# Mutating a nanobody against a DUF4440 protein

The target is a DUF4440 domain-containing protein from Alphaproteobacteria.

Target sequence: MAGNAETVIDLDKKRMQAMAKKDVATLQSVLADDLIYTHSSARLDTKKSLLDNMVSGSTVYTSVEPSDVKAQDLGDTVVLTGTCQIKVTSNGTPNAFGVRFTDVYARRDGRWQMVTWQSTRLPA

Starting nanobody, numbered sequentially along the chain: QLQLVESGGGLVQAGGSMRLSCAASGSISNYTMGWHRQAPGKQRELVAAILGDYTLYDDSVKGRFTISRDNTKNTVYLQMNSLKVEDTAVYYCARGVGPKDPRIYWGQGTQVTVSS

Co-folded model of the target and the binder:
């Protein structure tokens, strides 16, 4: 039987894979409606603007690969930390970089949802 | 090679309605499909896009235009209501960029002219 930490780690892997695959159905179910998504550039997205950018093609993720993921199980909240290697094209400009992240899942209405993402660029 | 063919354009009075269709020669199921438009002297701009059940609209058409698709017919539609003279443009169907294919595929365009 999987605990909360293991369940949320696996869900976040699926969320990252969904970004690289443009799997908006998965993203719509995993992302909270009140999501605050802070990019490593300090730019903010909501659930809607994050998805709009992926669907329009202004943001194209080709790879989102986490490592060293750790979880703090706080009951109805799980906090994840880790590193992530990202390949993304923004308005036609490709980038590849690593980040250290904190992201937060909350259990609402019997399901886990991502409510916050914050990332910091790793040194080149 | 994917082919996209638009139809349904023409002349319409302001306040009127028009429905554009775009028939694809291949599957559209897992691709962003979009409608863009280009008015004389302006850059081509995204009007609406759809991927799965997710839709997005330019603010200038929100509430008046509806994008939809029928994957069994490989066809995407743009229902345009409450048309304004400012909607006059050539409308292009597009299949968006994917991870394996960096190309945008465009239709030939269909003229929409809204008269006052």
């Amino acid at each position: 039987m999987a605990g909360n930490a293991e369940t949320v780690i696996d869900l976040d892997k699926k969320r990252m894979q969904a970004m690289a695959k443009k799997d908006v159905a998965t993203l719509q179910s995993v992302l909270a409606d009140d999501l605050i998504y802070t990019h490593s550039s300090a730019r903010l997205d909501t659930k809607k603007s994050l998805l709009d950018n992926m669907v329009s093609g202004s943001t194209v993720y080709t790879s989102v690969e986490p490592s060293d993921v750790k979880a703090q199980d706080l009951g109805d909240t799980v906090v994840l930390t880790g590193t992530c290697q990202i390949k993304v094209t923004s308005n036609g400009t490709p980038n590849a970089f690593g980040v250290r992240f904190t992201d937060v899942y909350a259990r609402r209405d019997g399901r886990w949802q991502m409510v916050t993402w914050q990332s910091t660029r790793l040194p080149a | 090679q994917l082919q996209l063919v638009e139809s349904g354009g023409g002349l319409v009075q302001a306040g009127g309605s028009m429905r554009l269709s775009c028939a694809a020669s291949g599957s559209i199921s897992n691709y962003t499909m979009g409608w863009h438009r280009q008015a004389p002297g302006k850059q081509r701009e995204l009007v609406a896009a759809i991927l799965g059940d997710y839709t997005l609209y330019d603010d200038s058409v929100k509430g008046r235009f509806t994008i939809s698709r029928d994957n069994t017919k490989n066809t995407v539609y743009l229902q345009m209501n409450s048309l304004k003279v400012e909607d006059t443009a050539v409308y292009y169907c597009a299949r968006g960029v994917g991870p394996k294919d960096p190309r945008i595929y465009w239709g030939q365009g269909t003229q929409v002219t809204v008269s006052s």

Every structure and binding effect described here is computed rather than measured.

## The CDR loops around target Val55

What happens when the nanobody's CDR2 takes the mutation Leu51Trp?

It is predicted to bind far more weakly, so the starting design remains the template, the best design so far. Binder Leu51 rests against target Lys22, Val24 and Val55, whereas the variant has no reliable pose. The indole is probably too bulky for this space.

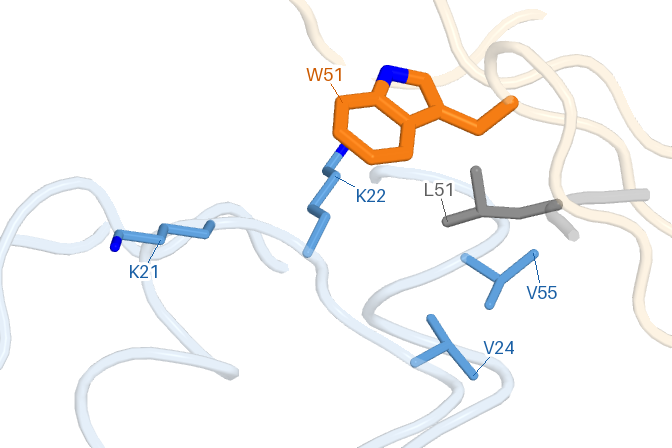
Leu51Trp, with the old side chain gray, the new one orange, and target Lys22, Val24 and Val55 blue. These views use one predicted model apiece and draw its polar contacts as dashes; the description keeps to bonds found in a majority of the models.

How does Gly96Leu in CDR3 fare?

The calculation favors it, and it joins the template. Glycine makes no lasting contact, while leucine lies against target Ser56, plausibly covering surface that was left open.

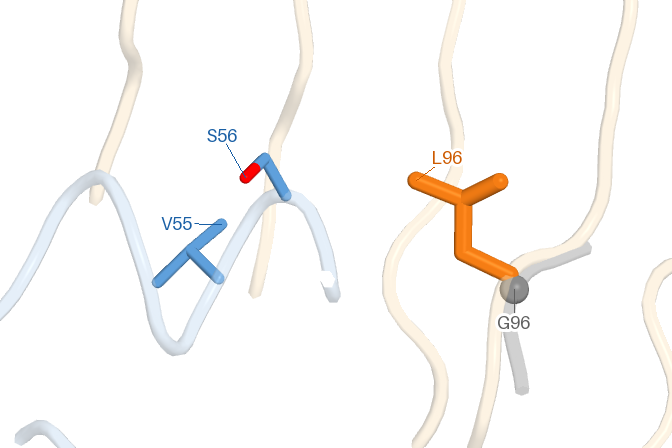
Gly96Leu beside target Val55 and Ser56.

What does Thr32Leu do in CDR1?

This mutation is strongly disfavored by the calculation and dropped. Threonine touches target Val55 and hydrogen-bonds to its backbone. Leucine is larger and has no hydroxyl, and either difference could explain why no convincing complex emerges.

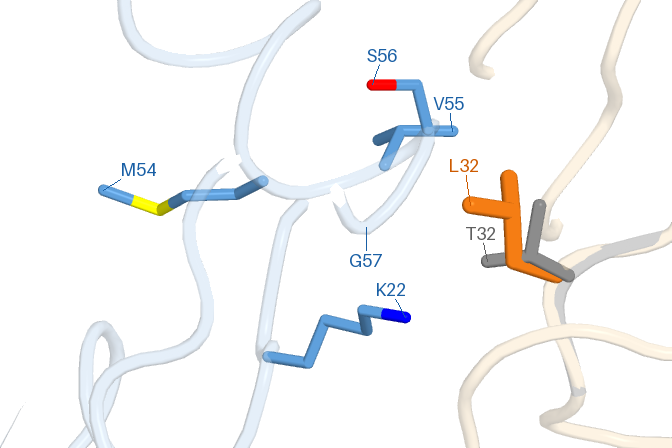
Thr32Leu laid onto the template's pose, near target Lys22, Val55 and Ser56.

What follows from Tyr54Asp in CDR2?

Predicted binding is much weaker, so tyrosine stays. It lies across target Val24, Gln28, Leu51, Asp52 and Val55, and hydrogen-bonds to Asp52 and the Lys48 backbone. The variant cannot be placed reliably, perhaps because aspartate is too short to cover this patch and brings a like charge toward Asp52.

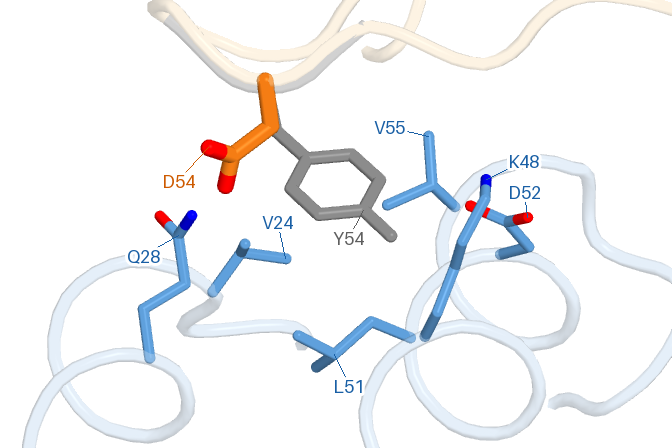
Tyr54Asp laid onto the template's pose, near target Lys48, Asp52 and Val55.

And the opposite charge, Tyr54Lys?

It too is predicted to bind far more weakly and is discarded. Lysine could in principle pair with target Asp52, but no dependable pose appears. Complementary charge apparently cannot replace the ring and its hydroxyl.

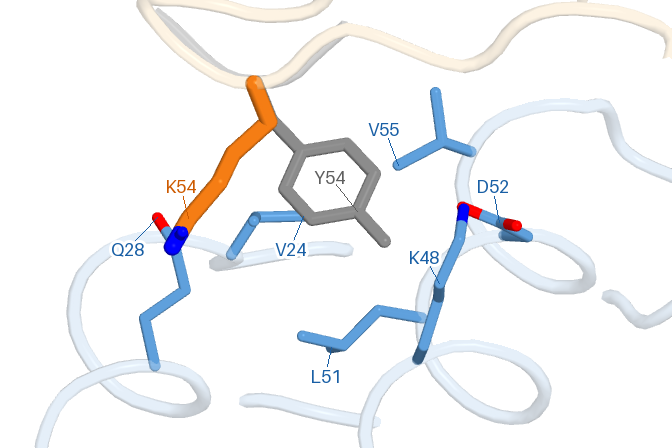
Tyr54Lys laid onto the template's pose, near target Val24, Lys48 and Asp52.

How does Ala49Ser in CDR2 compare with the template?

The calculation strongly disfavors it, and alanine is kept. Ala49 only grazes target Val55, yet serine leaves the binding mode uncertain. So faint a contact does not explain so large a loss.

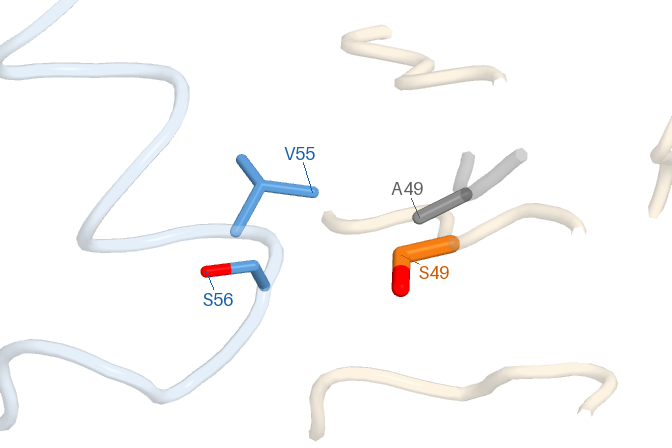
Ala49Ser with target Val55 and Ser56.

What comes of Thr32Asp in CDR1?

The variant is predicted to bind much more weakly and is set aside. Aspartate forms a salt bridge with target Lys22 but gives up threonine's hold on Val55, and the nanobody shifts. Binder Leu46 now meets target Lys48, Asp52 and Val55, while binder Leu51 leaves Lys22, and binder Tyr54 loses Gln28 and its bond to the Lys48 backbone. The new contacts seem not to repay that disruption.

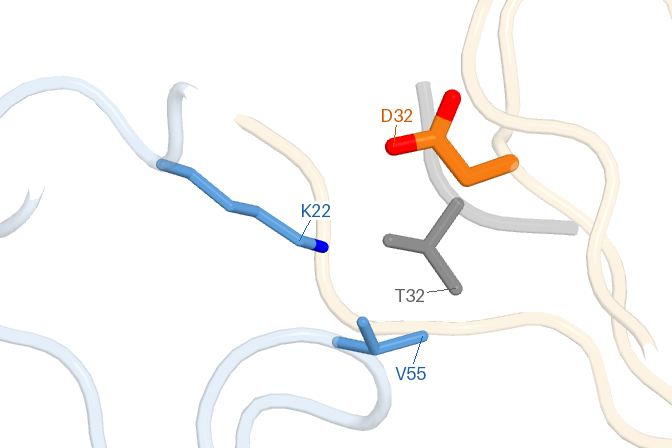
Thr32Asp with target Lys22 and Val55.

What about a branched hydrocarbon in CDR2, with Tyr54Leu?

It is heavily disfavored by the calculation, and the template stands. Tyrosine's broad contact and its hydrogen bonds to target Lys48 and Asp52 give way to an unresolved pose, suggesting that hydrophobicity alone is insufficient.

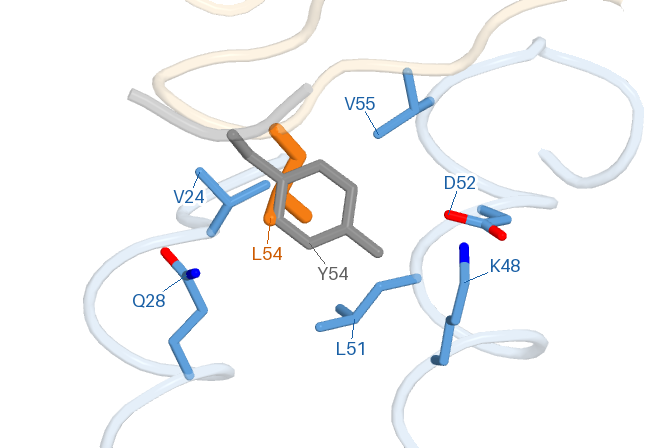
Tyr54Leu with target Val24, Leu51, Asp52 and Val55.

## The target's loops and neighboring helix

What is the effect of Val97Arg in CDR3?

This variant is predicted to bind more tightly and becomes the template. Its backbone keeps the hydrogen bond to target Lys22, and the longer side chain reaches target Gly57 and Gly92, although binder Leu51 loses touch with target Val24. No salt bridge appears, so the gain may come from reach: glycines leave their backbone exposed for a long side chain to lie against.

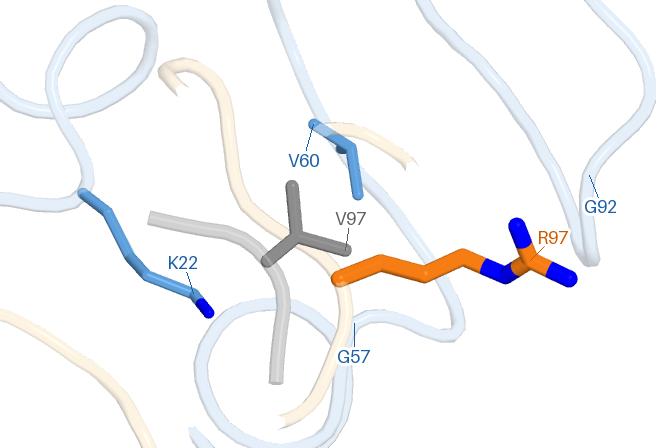
Val97Arg with target Lys22, Gly57 and Gly92.

How does the flexible side chain of Thr32Met fare in CDR1?

Far weaker binding is predicted, and threonine remains. In this template it hydrogen-bonds to both target Lys22 and the Val55 backbone. Methionine yields no trustworthy pose, consistent with a cramped site that needs a hydroxyl.

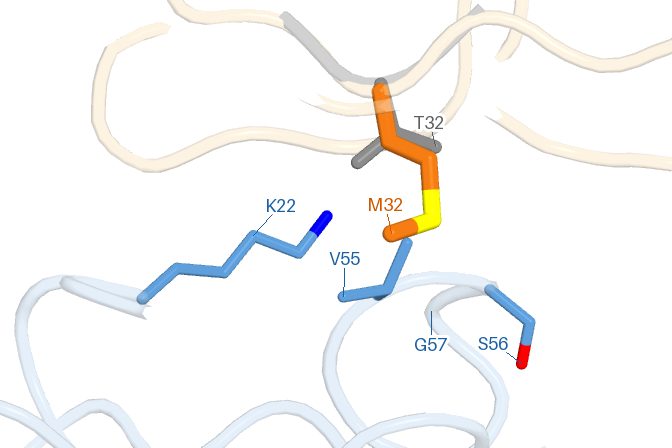
Thr32Met laid onto the template's pose, near target Lys22 and Val55.

And the same side chain in CDR2, as Tyr54Met?

The calculation disfavors it strongly, so it is not kept. Tyrosine here covers target Val24, Gln28, Leu51 and Val55 and hydrogen-bonds to Asp52. The variant finds no clear placement, probably because a flexible chain mimics neither the flat ring nor its polar tip.

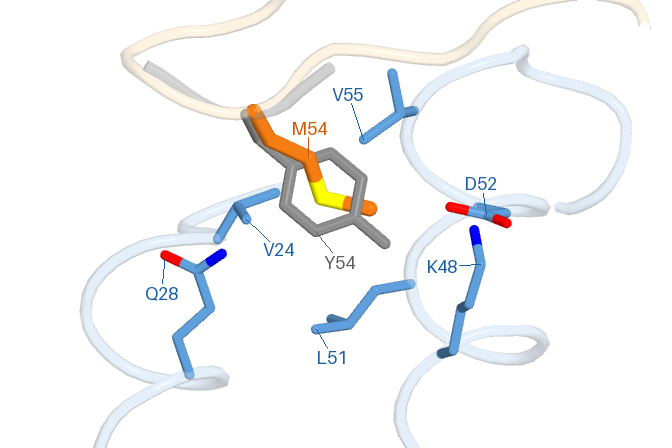
Tyr54Met with target Val24, Gln28, Asp52 and Val55.

What does Leu56Tyr change in CDR2?

It is predicted to bind more weakly, and leucine is retained. Leucine contacts target Asp52 and Val55, but tyrosine keeps only Asp52. Binder Leu46 gains contact with target Ser56, and binder Tyr54 bonds to the Asp52 backbone, yet losing the nonpolar contact with Val55 seems to count for more.

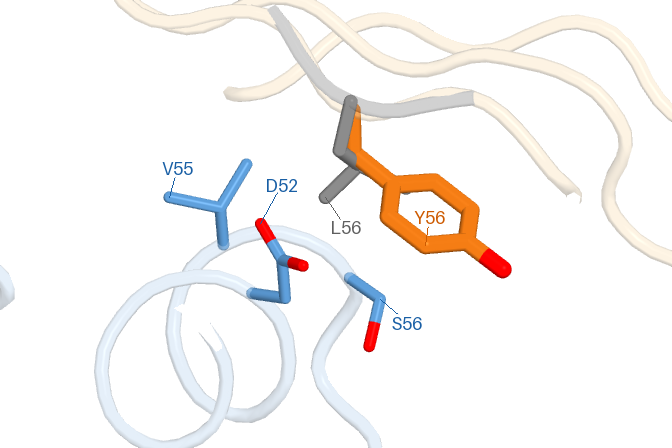
Leu56Tyr with target Asp52, Val55 and Ser56.

How does Leu96His in CDR3 turn out?

Histidine is disfavored by the calculation, so Leu96 stays. It still touches target Ser56 and adds a hydrogen bond to that residue's backbone, but binder Arg97 loses contact with target Gly57. The new bond may not offset that loss and the cost of drawing a polar ring out of water.

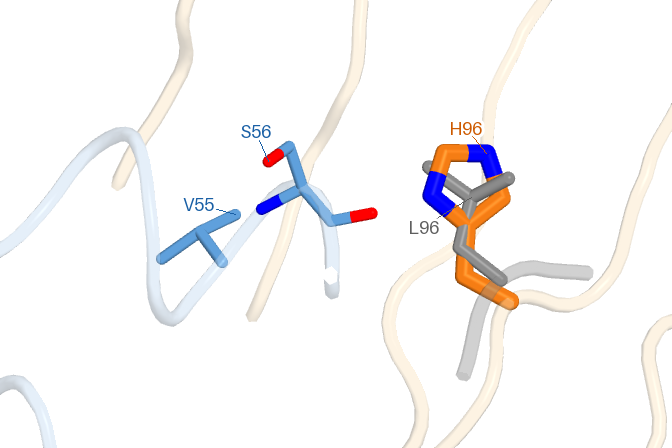
Leu96His with target Val55 and Ser56.

## The interface around target Lys22 and its margins

What does an added methyl group do in CDR3, with Gly98Ala?

Predicted binding is about the same, and the template keeps glycine. Both residues merely brush target Lys22 and Val60, so the methyl appears neither to fill a gap nor to clash.

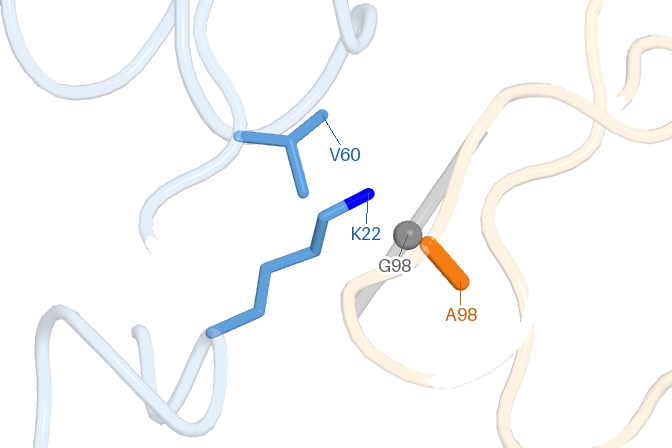
Gly98Ala with target Lys22 and Val60.

What does removing a methyl group do in CDR1, with Thr32Ser?

Tighter binding is predicted, and serine is carried forward. It preserves the hydrogen bonds to target Lys22 and the Val55 backbone and still sits against Val55, while binder Leu51 regains target Val24. Alongside the leucine, aspartate and methionine trials, this suggests that the hydroxyl matters and that less bulk lets neighbors settle.

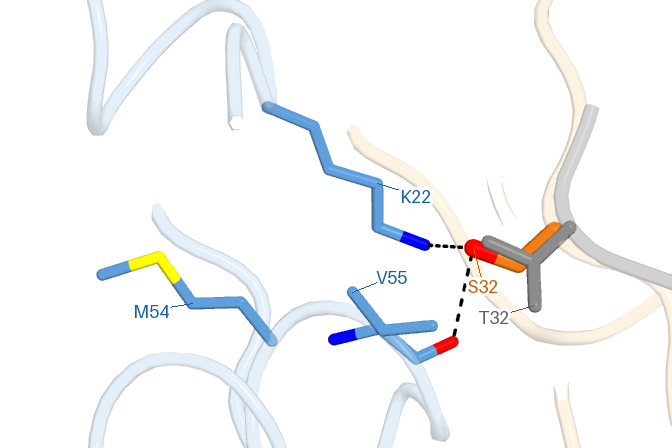
Thr32Ser with target Lys22, Met54 and Val55.

Where does Asp101Tyr in CDR3 lead?

The calculation has no real preference, so aspartate remains. Neither side chain engages the target consistently, which probably explains why such different chemistry has so little effect.

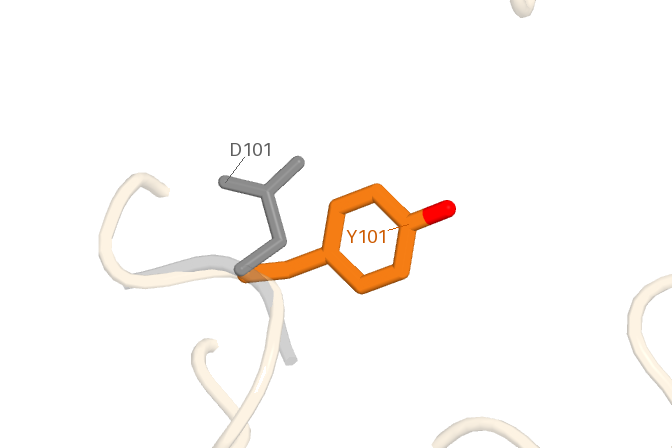
Asp101Tyr, with no target residue near enough to draw.

What happens with Leu51Asp in the binder's CDR2?

It is predicted to bind about as tightly as the template and is not adopted. Aspartate keeps contact with target Val55, loses Val24 and forms a salt bridge with Lys22, while binder Arg97 loses its backbone bond to that lysine. Gains and losses appear to cancel. Given the tryptophan trial, this position may tolerate charge better than bulk.

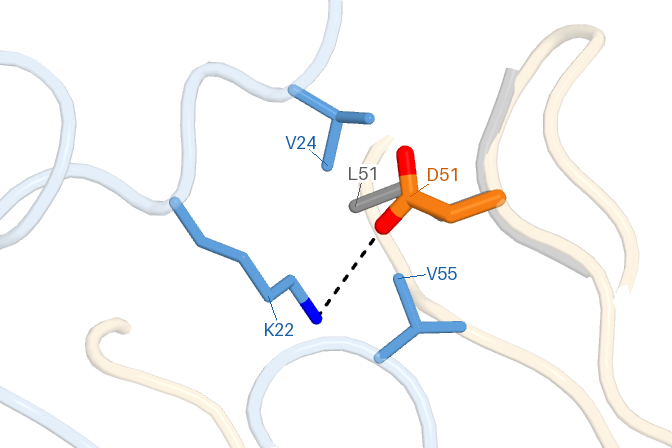
Leu51Asp with target Lys22, Val24 and Val55.

How does Asn30Asp in CDR1 compare?

Computed binding is essentially unchanged, and asparagine stays. Neither residue holds a contact with the target, so the added charge seems to have no partner.

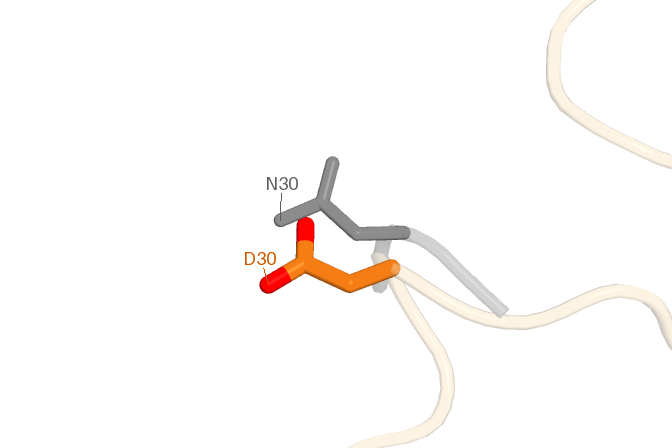
Asn30Asp, with no target residue close enough to show.

What does a neutral amide do in CDR2, with Tyr54Asn?

Much weaker binding is predicted, and the mutation is rejected. No credible pose is found. Asparagine can form hydrogen bonds, but it probably cannot cover target Val24, Leu51 and Val55 while also reaching Lys48 and Asp52, as tyrosine does.

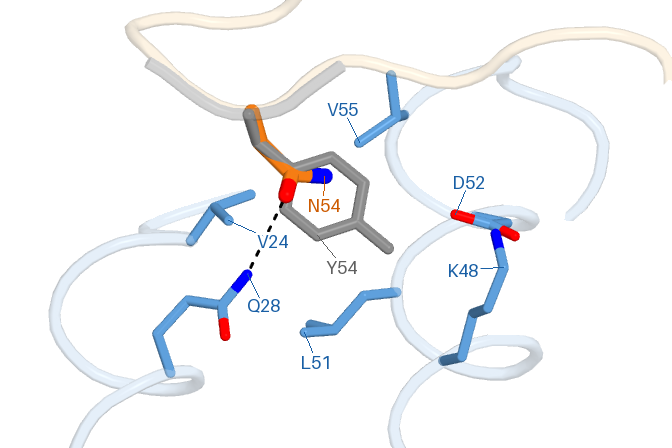
Tyr54Asn with target Val24, Lys48, Leu51, Asp52 and Val55.

## The whole interface

The best design carries Thr32Ser, Gly96Leu and Val97Arg. It is predicted to bind far more tightly than the starting nanobody, and its interface is modelled with confidence.

Final sequence: QLQLVESGGGLVQAGGSMRLSCAASGSISNYSMGWHRQAPGKQRELVAAILGDYTLYDDSVKGRFTISRDNTKNTVYLQMNSLKVEDTAVYYCARLRGPKDPRIYWGQGTQVTVSS

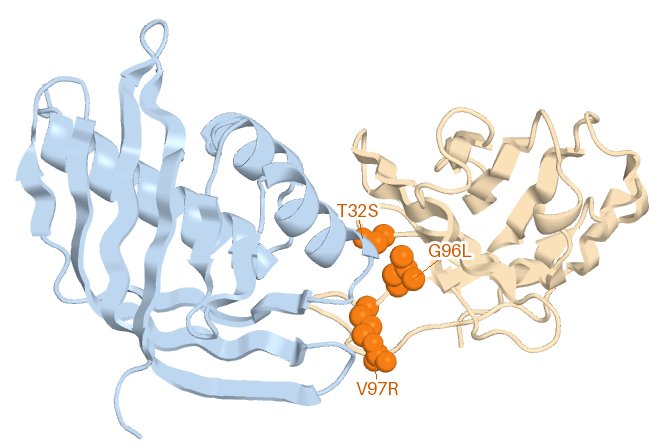
The final complex, with the target pale blue, the binder pale orange and the mutated side chains as orange spheres.

What does this target want from a binder?

The predictions favor surrounding target Val55 with binder positions 32, 51, 54 and 56. Position 54 calls for tyrosine, whose ring and hydroxyl far outperform every replacement tried, though no other aromatic was tested. Position 32 suits a small hydroxyl side chain, preferably serine. Leucine is preferred to tyrosine at 56, and 51 accepts leucine or aspartate.

In CDR3, the predictions favor extending the contact surface, with Leu96 against target Ser56 and Arg97 against target Gly57 and Gly92. Binder Pro99, never varied, rests on target Ala20, Lys21, Lys22 and Val60.

They disfavor replacing binder Tyr54 with a nonaromatic residue or losing the small hydroxyl side chain at 32, as well as tryptophan at 51, serine at 49 and histidine in place of Leu96. The mutations tried at 30, 98 and 101 make little predicted difference, and a new salt bridge or hydrogen bond brings no computed gain in these trials when it costs established contacts.